Improving a minibinder against an antitoxin domain

The target is the Antitoxin Xre/MbcA/ParS-like toxin-binding domain-containing protein from Mycobacteriales.

Target sequence: MTVQNRVMSQKAVSGDRAERALRELDDPLFADIVVKEMRRRSSFTGVAGQVDGTLQAARSRARGPLRGPAGAPANSRRSVIPCVPRSAALQVPHVCSYEAGEILIQRGVLPDSAPTDALRTFARQGRLIVLRGDRRWVYPRFQLDHFDPRRADDIVAVVNRMLDAGHAPEAATVWWTTPTSSLPGRRAPMDLLGQDHTALRELAAAYAAGTEV

Starting binder sequence: SEEEEEERKRRRARRQGREALPKLNKLFDEAEELLEEGTEESLEEAEEVLNDIIFKLQDVESGLEHNPDDPDAPEFRRRFDRHMERLERYLR

Backbone model:
């Protein structure tokens, strides 16, 4: 072990010198170092890829719409989705998988044979938002009063797919719940559920168009 | 009736937990193989498997929470705790 490595190891325990060094890094180098260290640690290996994607999106926004060398436009429909912290999304009222399933069963829109497995399937399909809570998965409550899995054209599922909720559930949650000046009375998109689904689809389409690269 | 509906809810939670519990060893083995392989592709797949494990453990926990007096609840609690301890190694 070199003297440099030994000093850095000792200061990493204190945290003060390491914190100052991190503050001095350029954003691209900071992002690379953080993700590489997360991949090396068993505690973070399971989420490192999601964090990498979030940091890549943030770096792309900071550099502008350019992609690849010399600003060549991308042929793929790459999306630049806002970085939304998990803690911000979890401020929205939510329920665990068991309670979510019971809500849908009570509404008569879900069979009771395997409700939490069905919810997981809907989330993997991008039809229903699921968020990672503390060692558990939780579902934002607002969507459960209107979601009808029996309909292929269910408005919750249609909008969630337009938001790319399967890959960016935190941003989708904040989008649904943030008041917008595009609506009278500073209502949020979720307030259009059961009211004006055409307007809701138009808002989601505008969001999806704005997040394309 | 309300009493019948509560009993149906408890039975659903019990069934889902009991169906989830035997699947966990295979899922953990799969996750460990993918993590050992260590490629970008295998690490992404390992994340999906770990997510499945978390979902299954939620089902087991709900079954235990809603049926604390089942005669076999202590055995299921011990198995749940062992799996939770195994999961914690990957989430730290």

The structures and binding effects described here, however plausible, are computed and have not been measured.

Trial 1. The substitutions are F55->Y and E61->R, both in the binder's second helix. F55 rests against target R120 and W137, while E61 forms a salt bridge with target R136. The pair is predicted to destabilize the complex severely compared with the parent sequence (the best design so far, here the starting binder). No reliable binding arrangement emerges. Placing a positive charge opposite R136 could turn attraction into repulsion, although the tyrosine's added hydroxyl may also matter.

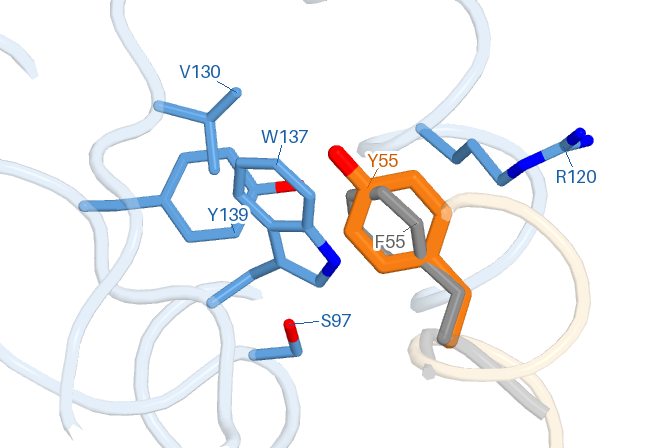
F55->Y, overlaid on the parent's pose, near target R120, W137 and Y139, with the old side chain gray, the new one orange and target residues blue. The close-ups each come from a single predicted structure, whose polar contacts are dashed; only those that persist from model to model count as bonds in the text.

Trial 2. E61->L replaces the partner of target R136, and M84->F changes a third-helix residue that only grazes target R135. If both are made, binding is likely to be much poorer than the parent's. The binder's placement becomes uncertain. Leucine cannot balance an arginine's charge, which may explain part of the loss.

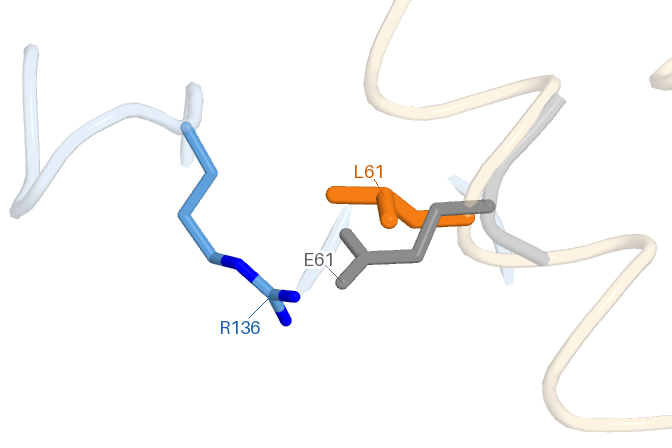
E61->L beside target R136, overlaid on the parent's pose.

Trial 3. N51->D, Q58->D and E65->I all fall in the second helix. N51 leans on target W137, and E65 brushes target R136. Q58 lies against both and hydrogen-bonds to target S97 and the W137 backbone. Predicted affinity following these substitutions turns out lower, and the binder shifts position. D51 stays against W137 and adds a hydrogen bond involving backbone atoms, while I65 makes no lasting contact. D58 keeps the R136 contact and the W137 backbone bond but no longer reaches S97. That lost bond, or the loss of an acid near R136, could contribute.

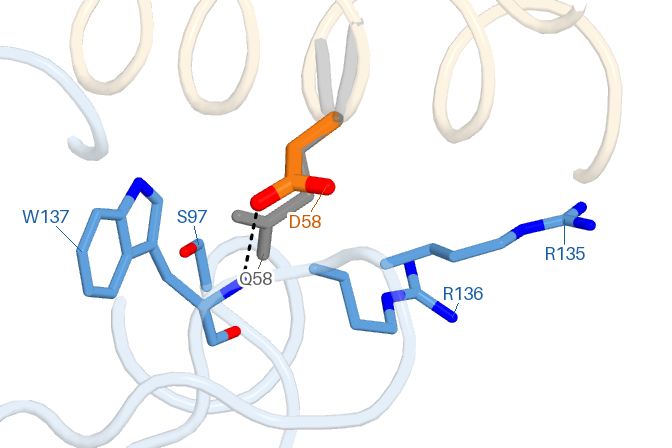
Q58->D near target S97, R136 and W137, with the old binder overlaid on the new pose.

Trial 4. K9->Q alters a first-helix lysine lying against target E102. E40->D and E47->D shorten second-helix residues that have no regular contact with the target. Once these are made, the binder is expected to grip far more loosely than the parent does, and its position is unresolved. Removing a positive charge near E102 is one possible cause. Aspartate also tends to suit helices less well than glutamate.

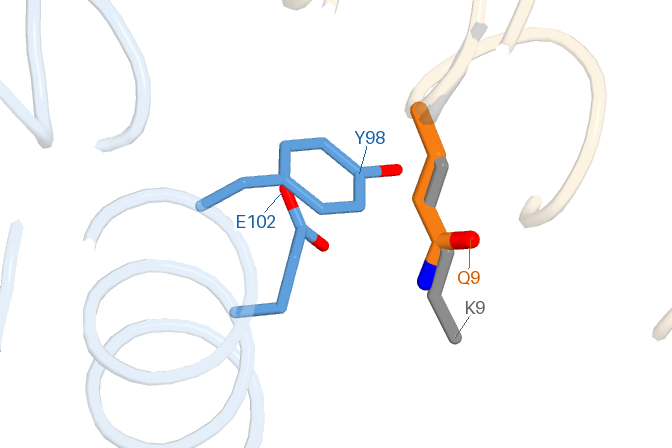
K9->Q near target Y98 and E102, overlaid on the parent's pose.

Trial 5. E61->L is combined with E65->K and M84->Y. Binder E61 pairs with target R136, while E65 and M84 lightly touch R136 and R135, respectively. The computed outcome is a much less stable complex, with no dependable pose. Two acids disappear and a lysine arrives beside the target's arginines, a change of charge that is probably unfavorable.

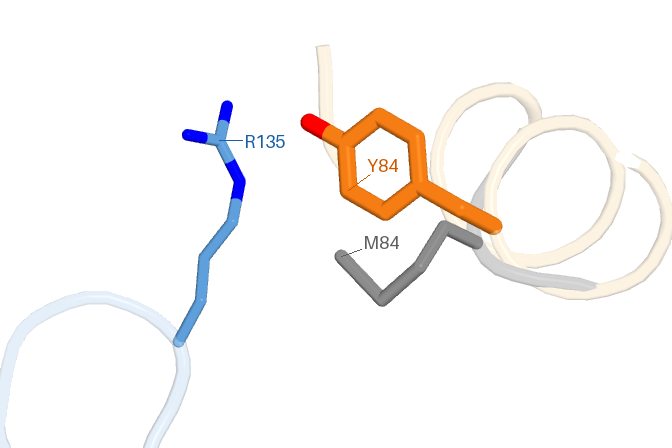
M84->Y beside target R135, overlaid on the parent's pose.

Trial 6. This trial makes F55->Y, E61->I and E88->R. Binder F55 contacts target R120 and W137, E61 is bridged to R136, and E88, in the third helix, is bridged to R135. With these substitutions, binding is likely to be far poorer. The model cannot place the binder with confidence. Neither new residue at 61 or 88 can form a salt bridge with arginine, and R88 may repel it. The tyrosine's share remains unknown.

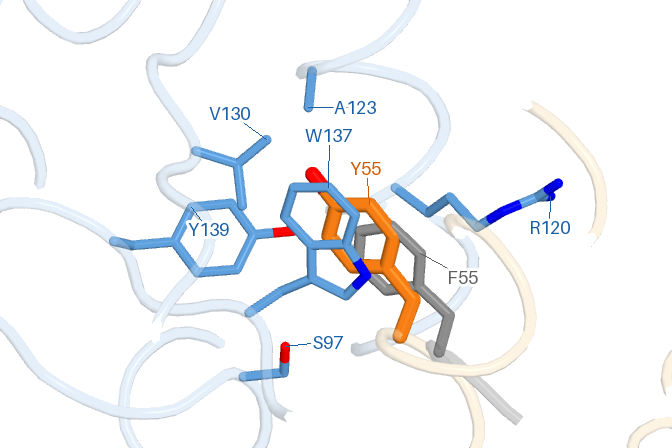
F55->Y among target S97, R120, V130, W137 and Y139, overlaid on the parent's pose.

Trial 7. The substitutions are K9->N, N51->L and M84->E. In the parent, K9 meets target E102, N51 meets target W137, and M84 just reaches target R135. Computed affinity turns out much lower, and no clear pose forms. Leucine beside tryptophan and glutamate beside arginine both seem chemically reasonable, so the starting contacts offer only a partial clue: as in trial 4, position 9 loses its charge.

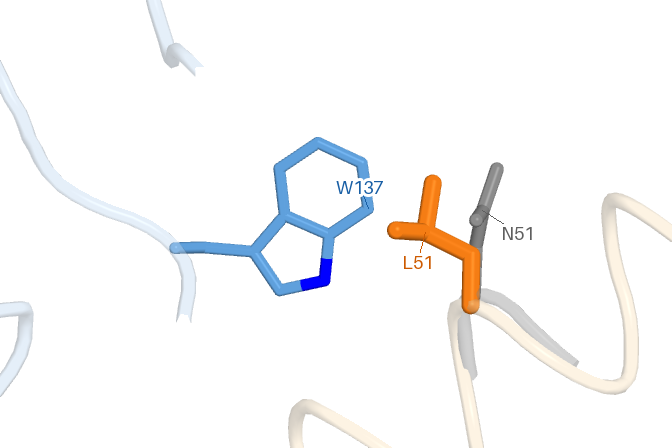
N51->L beside target W137, overlaid on the parent's pose.

Trial 8. K9->Y and Q16->M change the first helix, and E47->Q changes a residue without steady target contact. K9 adjoins target E102. Q16 sits against target P115 and hydrogen-bonds to both the backbone and side chain of T116. Once these are made, the predicted grip is far looser than the parent's, and the binding geometry is uncertain. Methionine cannot reproduce glutamine's hydrogen bonding, and tyrosine lacks lysine's charge, so either could weaken this helix's attachment.

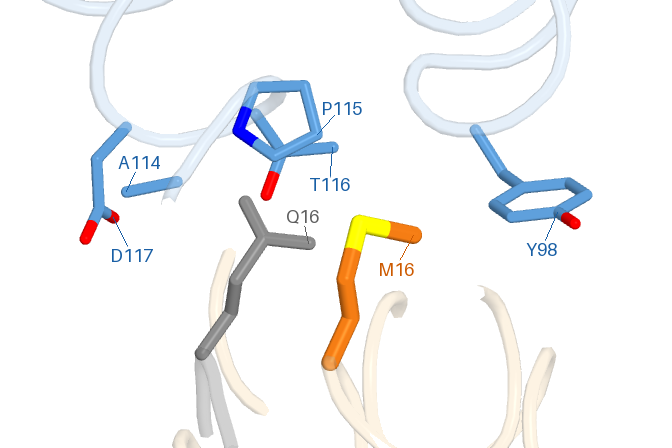
Q16->M near target Y98, P115, T116 and D117.

Trial 9. N51->L and E61->D replace the binder residues touching target W137 and R136, respectively. R92->H changes the binder's last residue, which has no consistent target contact. Together they are predicted to destabilize the complex greatly, leaving no trustworthy pose. Aspartate preserves the charge at 61, so reach may matter too. However, L51 also appeared in trial 7 and could be responsible.

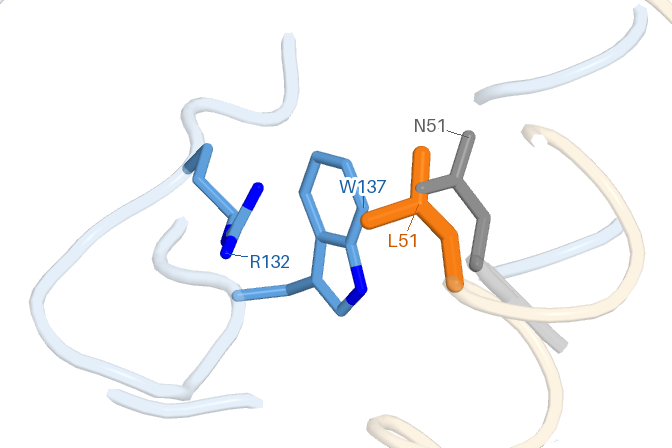
N51->L near target R132 and W137, overlaid on the parent's pose.

Trial 10. The second helix receives E40->L, I54->R and D59->E. E40 makes no regular target contact, I54 rests on target W137, and D59 hydrogen-bonds to target T116 close to the like charge of D117. If these are made, binding is likely to be much poorer. The binder has no well-defined placement. A long, positive residue at 54 may fit badly near the target's arginines, and a longer acid at 59 may disturb the T116 bond.

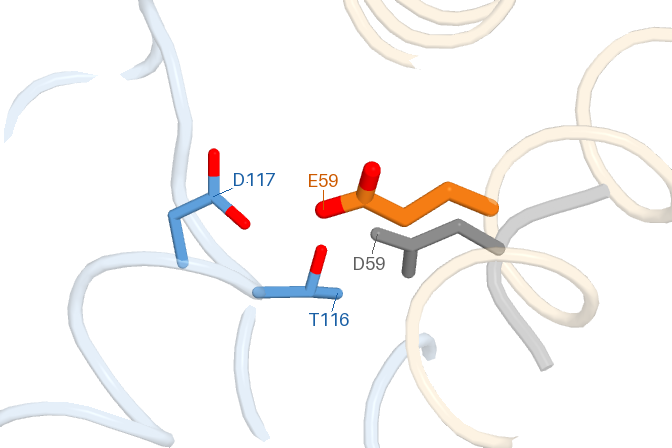
D59->E near target T116 and D117, overlaid on the parent's pose.

Trial 11. E61->Q swaps the partner of target R136 for its neutral counterpart, and R92->L changes the binder's terminal residue, which lacks steady contact. Predicted affinity turns out lower, though by less than in the other trials involving 61. The pose is again uncertain. Glutamine keeps glutamate's length and some hydrogen bonding, consistent with both shape and charge mattering here, but the accompanying substitutions differ.

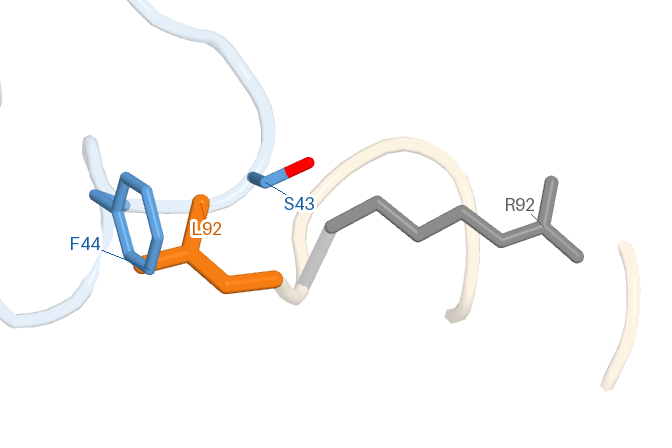
R92->L with target S43 and F44, overlaid on the parent's pose.

Trial 12. E40->P, Q58->D and S62->F are made in the second helix. E40 has no lasting target contact, Q58 engages target S97, R136 and W137, and S62 touches target Y98. Once these are made, the binder is expected to grip far more tightly, and this variant becomes the parent sequence. F62 nestles against target C96, S97, Y98 and R136. D58 keeps the R136 contact and W137 backbone bond, and P40 makes no steady contact. Binder E61 gains a salt bridge to target R135, while E88 loses its own. The aromatic ring plausibly covers surface that serine could not, though no variant isolates it. Q58->D also featured in trial 3, so it does not ensure a gain.

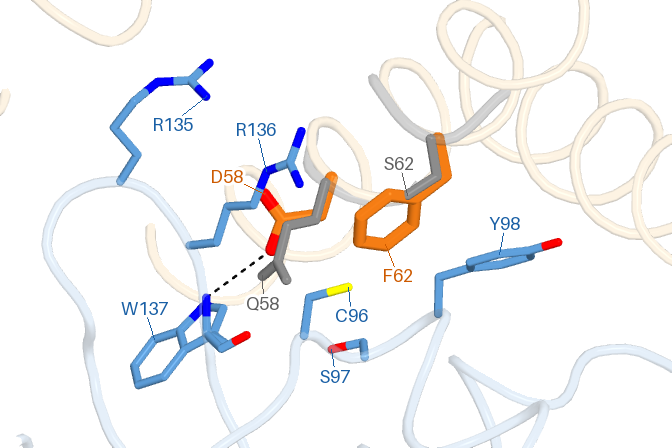
Q58->D and S62->F among target C96, S97, Y98, R135, R136 and W137.

Trial 13. F55->Y and D59->L are applied to the new parent. Binder F55 lies against target R120 and W137, and D59 hydrogen-bonds to target T116 near D117. The modelled outcome is a far less stable complex, with the binder displaced. Y55 keeps the old contacts, touches T116 and hydrogen-bonds to target Y139, while L59 touches T116 without bonding to it. Binder E48 gains a salt bridge to target R120, and D52 settles against R120 but loses a bridge to R124. The lost T116 bond or the altered seating may outweigh both the new contacts and the relief of repulsion from D117.

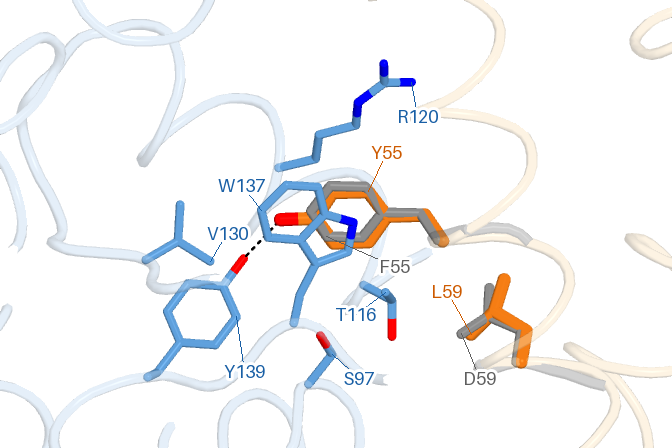
F55->Y and D59->L near target T116, R120, W137 and Y139, with the old binder overlaid on the new pose.

Trial 14. The substitutions are R12->K and F55->M. In the first helix, R12 forms salt bridges with target E102 and D112 and lies along I105. F55 contacts target R120 and W137. If both are made, binding is likely to be much poorer than the parent's, with no convincing pose. Lysine may be unable to span both acids as arginine's broad tip does, and methionine lacks a flat ring to set against W137.

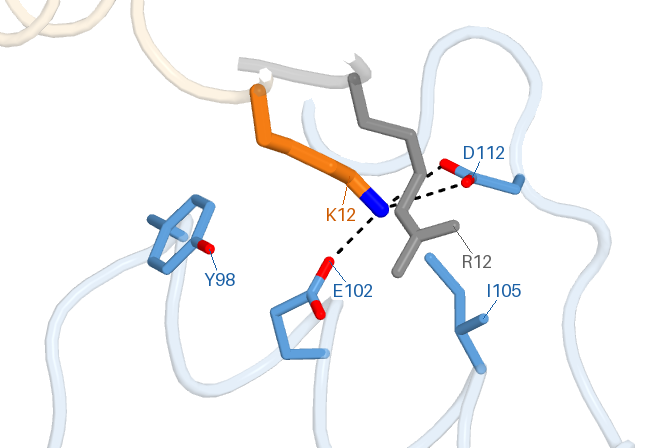
R12->K near target Y98, E102, I105 and D112.

Trial 15. R15->E changes a first-helix residue hydrogen-bonded to the backbone of target D112. I54->S changes a second-helix residue resting against target R132 and W137. Predicted affinity following these substitutions turns out higher, and both are kept. The binder shifts, and E15 makes no steady target contact. S54 stays against W137 and hydrogen-bonds to it and to R132. A small polar side chain may suit this spot better than isoleucine or trial 10's arginine, although its effect cannot be separated from that of E15.

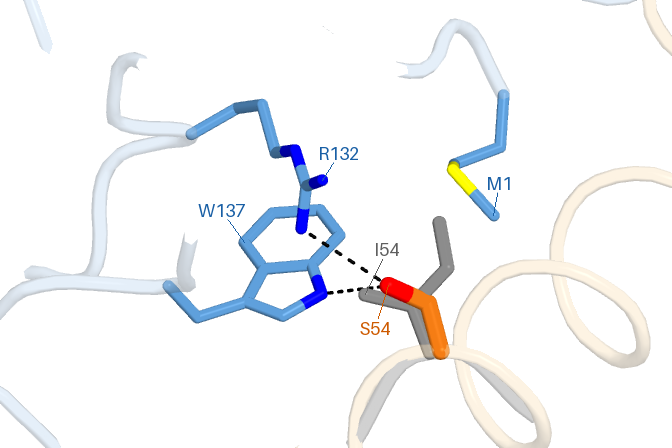
I54->S near target R132 and W137, with the old binder overlaid on the new pose.

The best design overall comes from trial 15 and carries R15->E, E40->P, I54->S, Q58->D and S62->F. It is predicted to bind far better than the starting binder, with a confidently modelled interface.

Final binder sequence: SEEEEEERKRRRAREQGREALPKLNKLFDEAEELLEEGTPESLEEAEEVLNDISFKLDDVEFGLEHNPDDPDAPEFRRRFDRHMERLERYLR

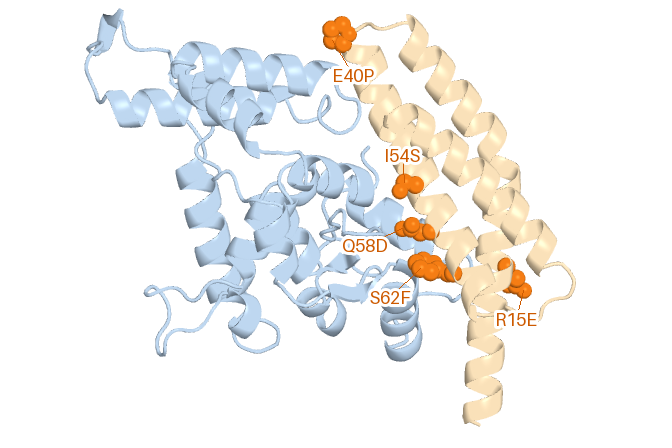
The final complex, with the target pale blue, the binder pale orange and side chains that differ from the start shown as orange spheres.

The predictions favor a second helix that fits closely around target W137 and Y98. Binder N51, a small polar S54 and an aromatic F55 surround W137, and D58 hydrogen-bonds to its backbone. F62 covers target C96, S97 and Y98, with A13 and H66 also touching Y98. Around this center, the favored charges complement the target's. Binder D52 pairs with R120, E61 with R135 and R136, and E65 with R136. In the first helix, K9 and R12 face target E102, with R12 also reaching D112. The polar binder residues Q16 and D59 hydrogen-bond to target T116.

The predictions disfavor every tested variant that replaces binder K9, N51, F55, D59 or E61, as well as those carrying K12 or M16. Even conservative swaps at these sites deserve caution, as does adding positive charge opposite the target's arginines. Because every trial combines substitutions, these preferences remain inferences about individual positions.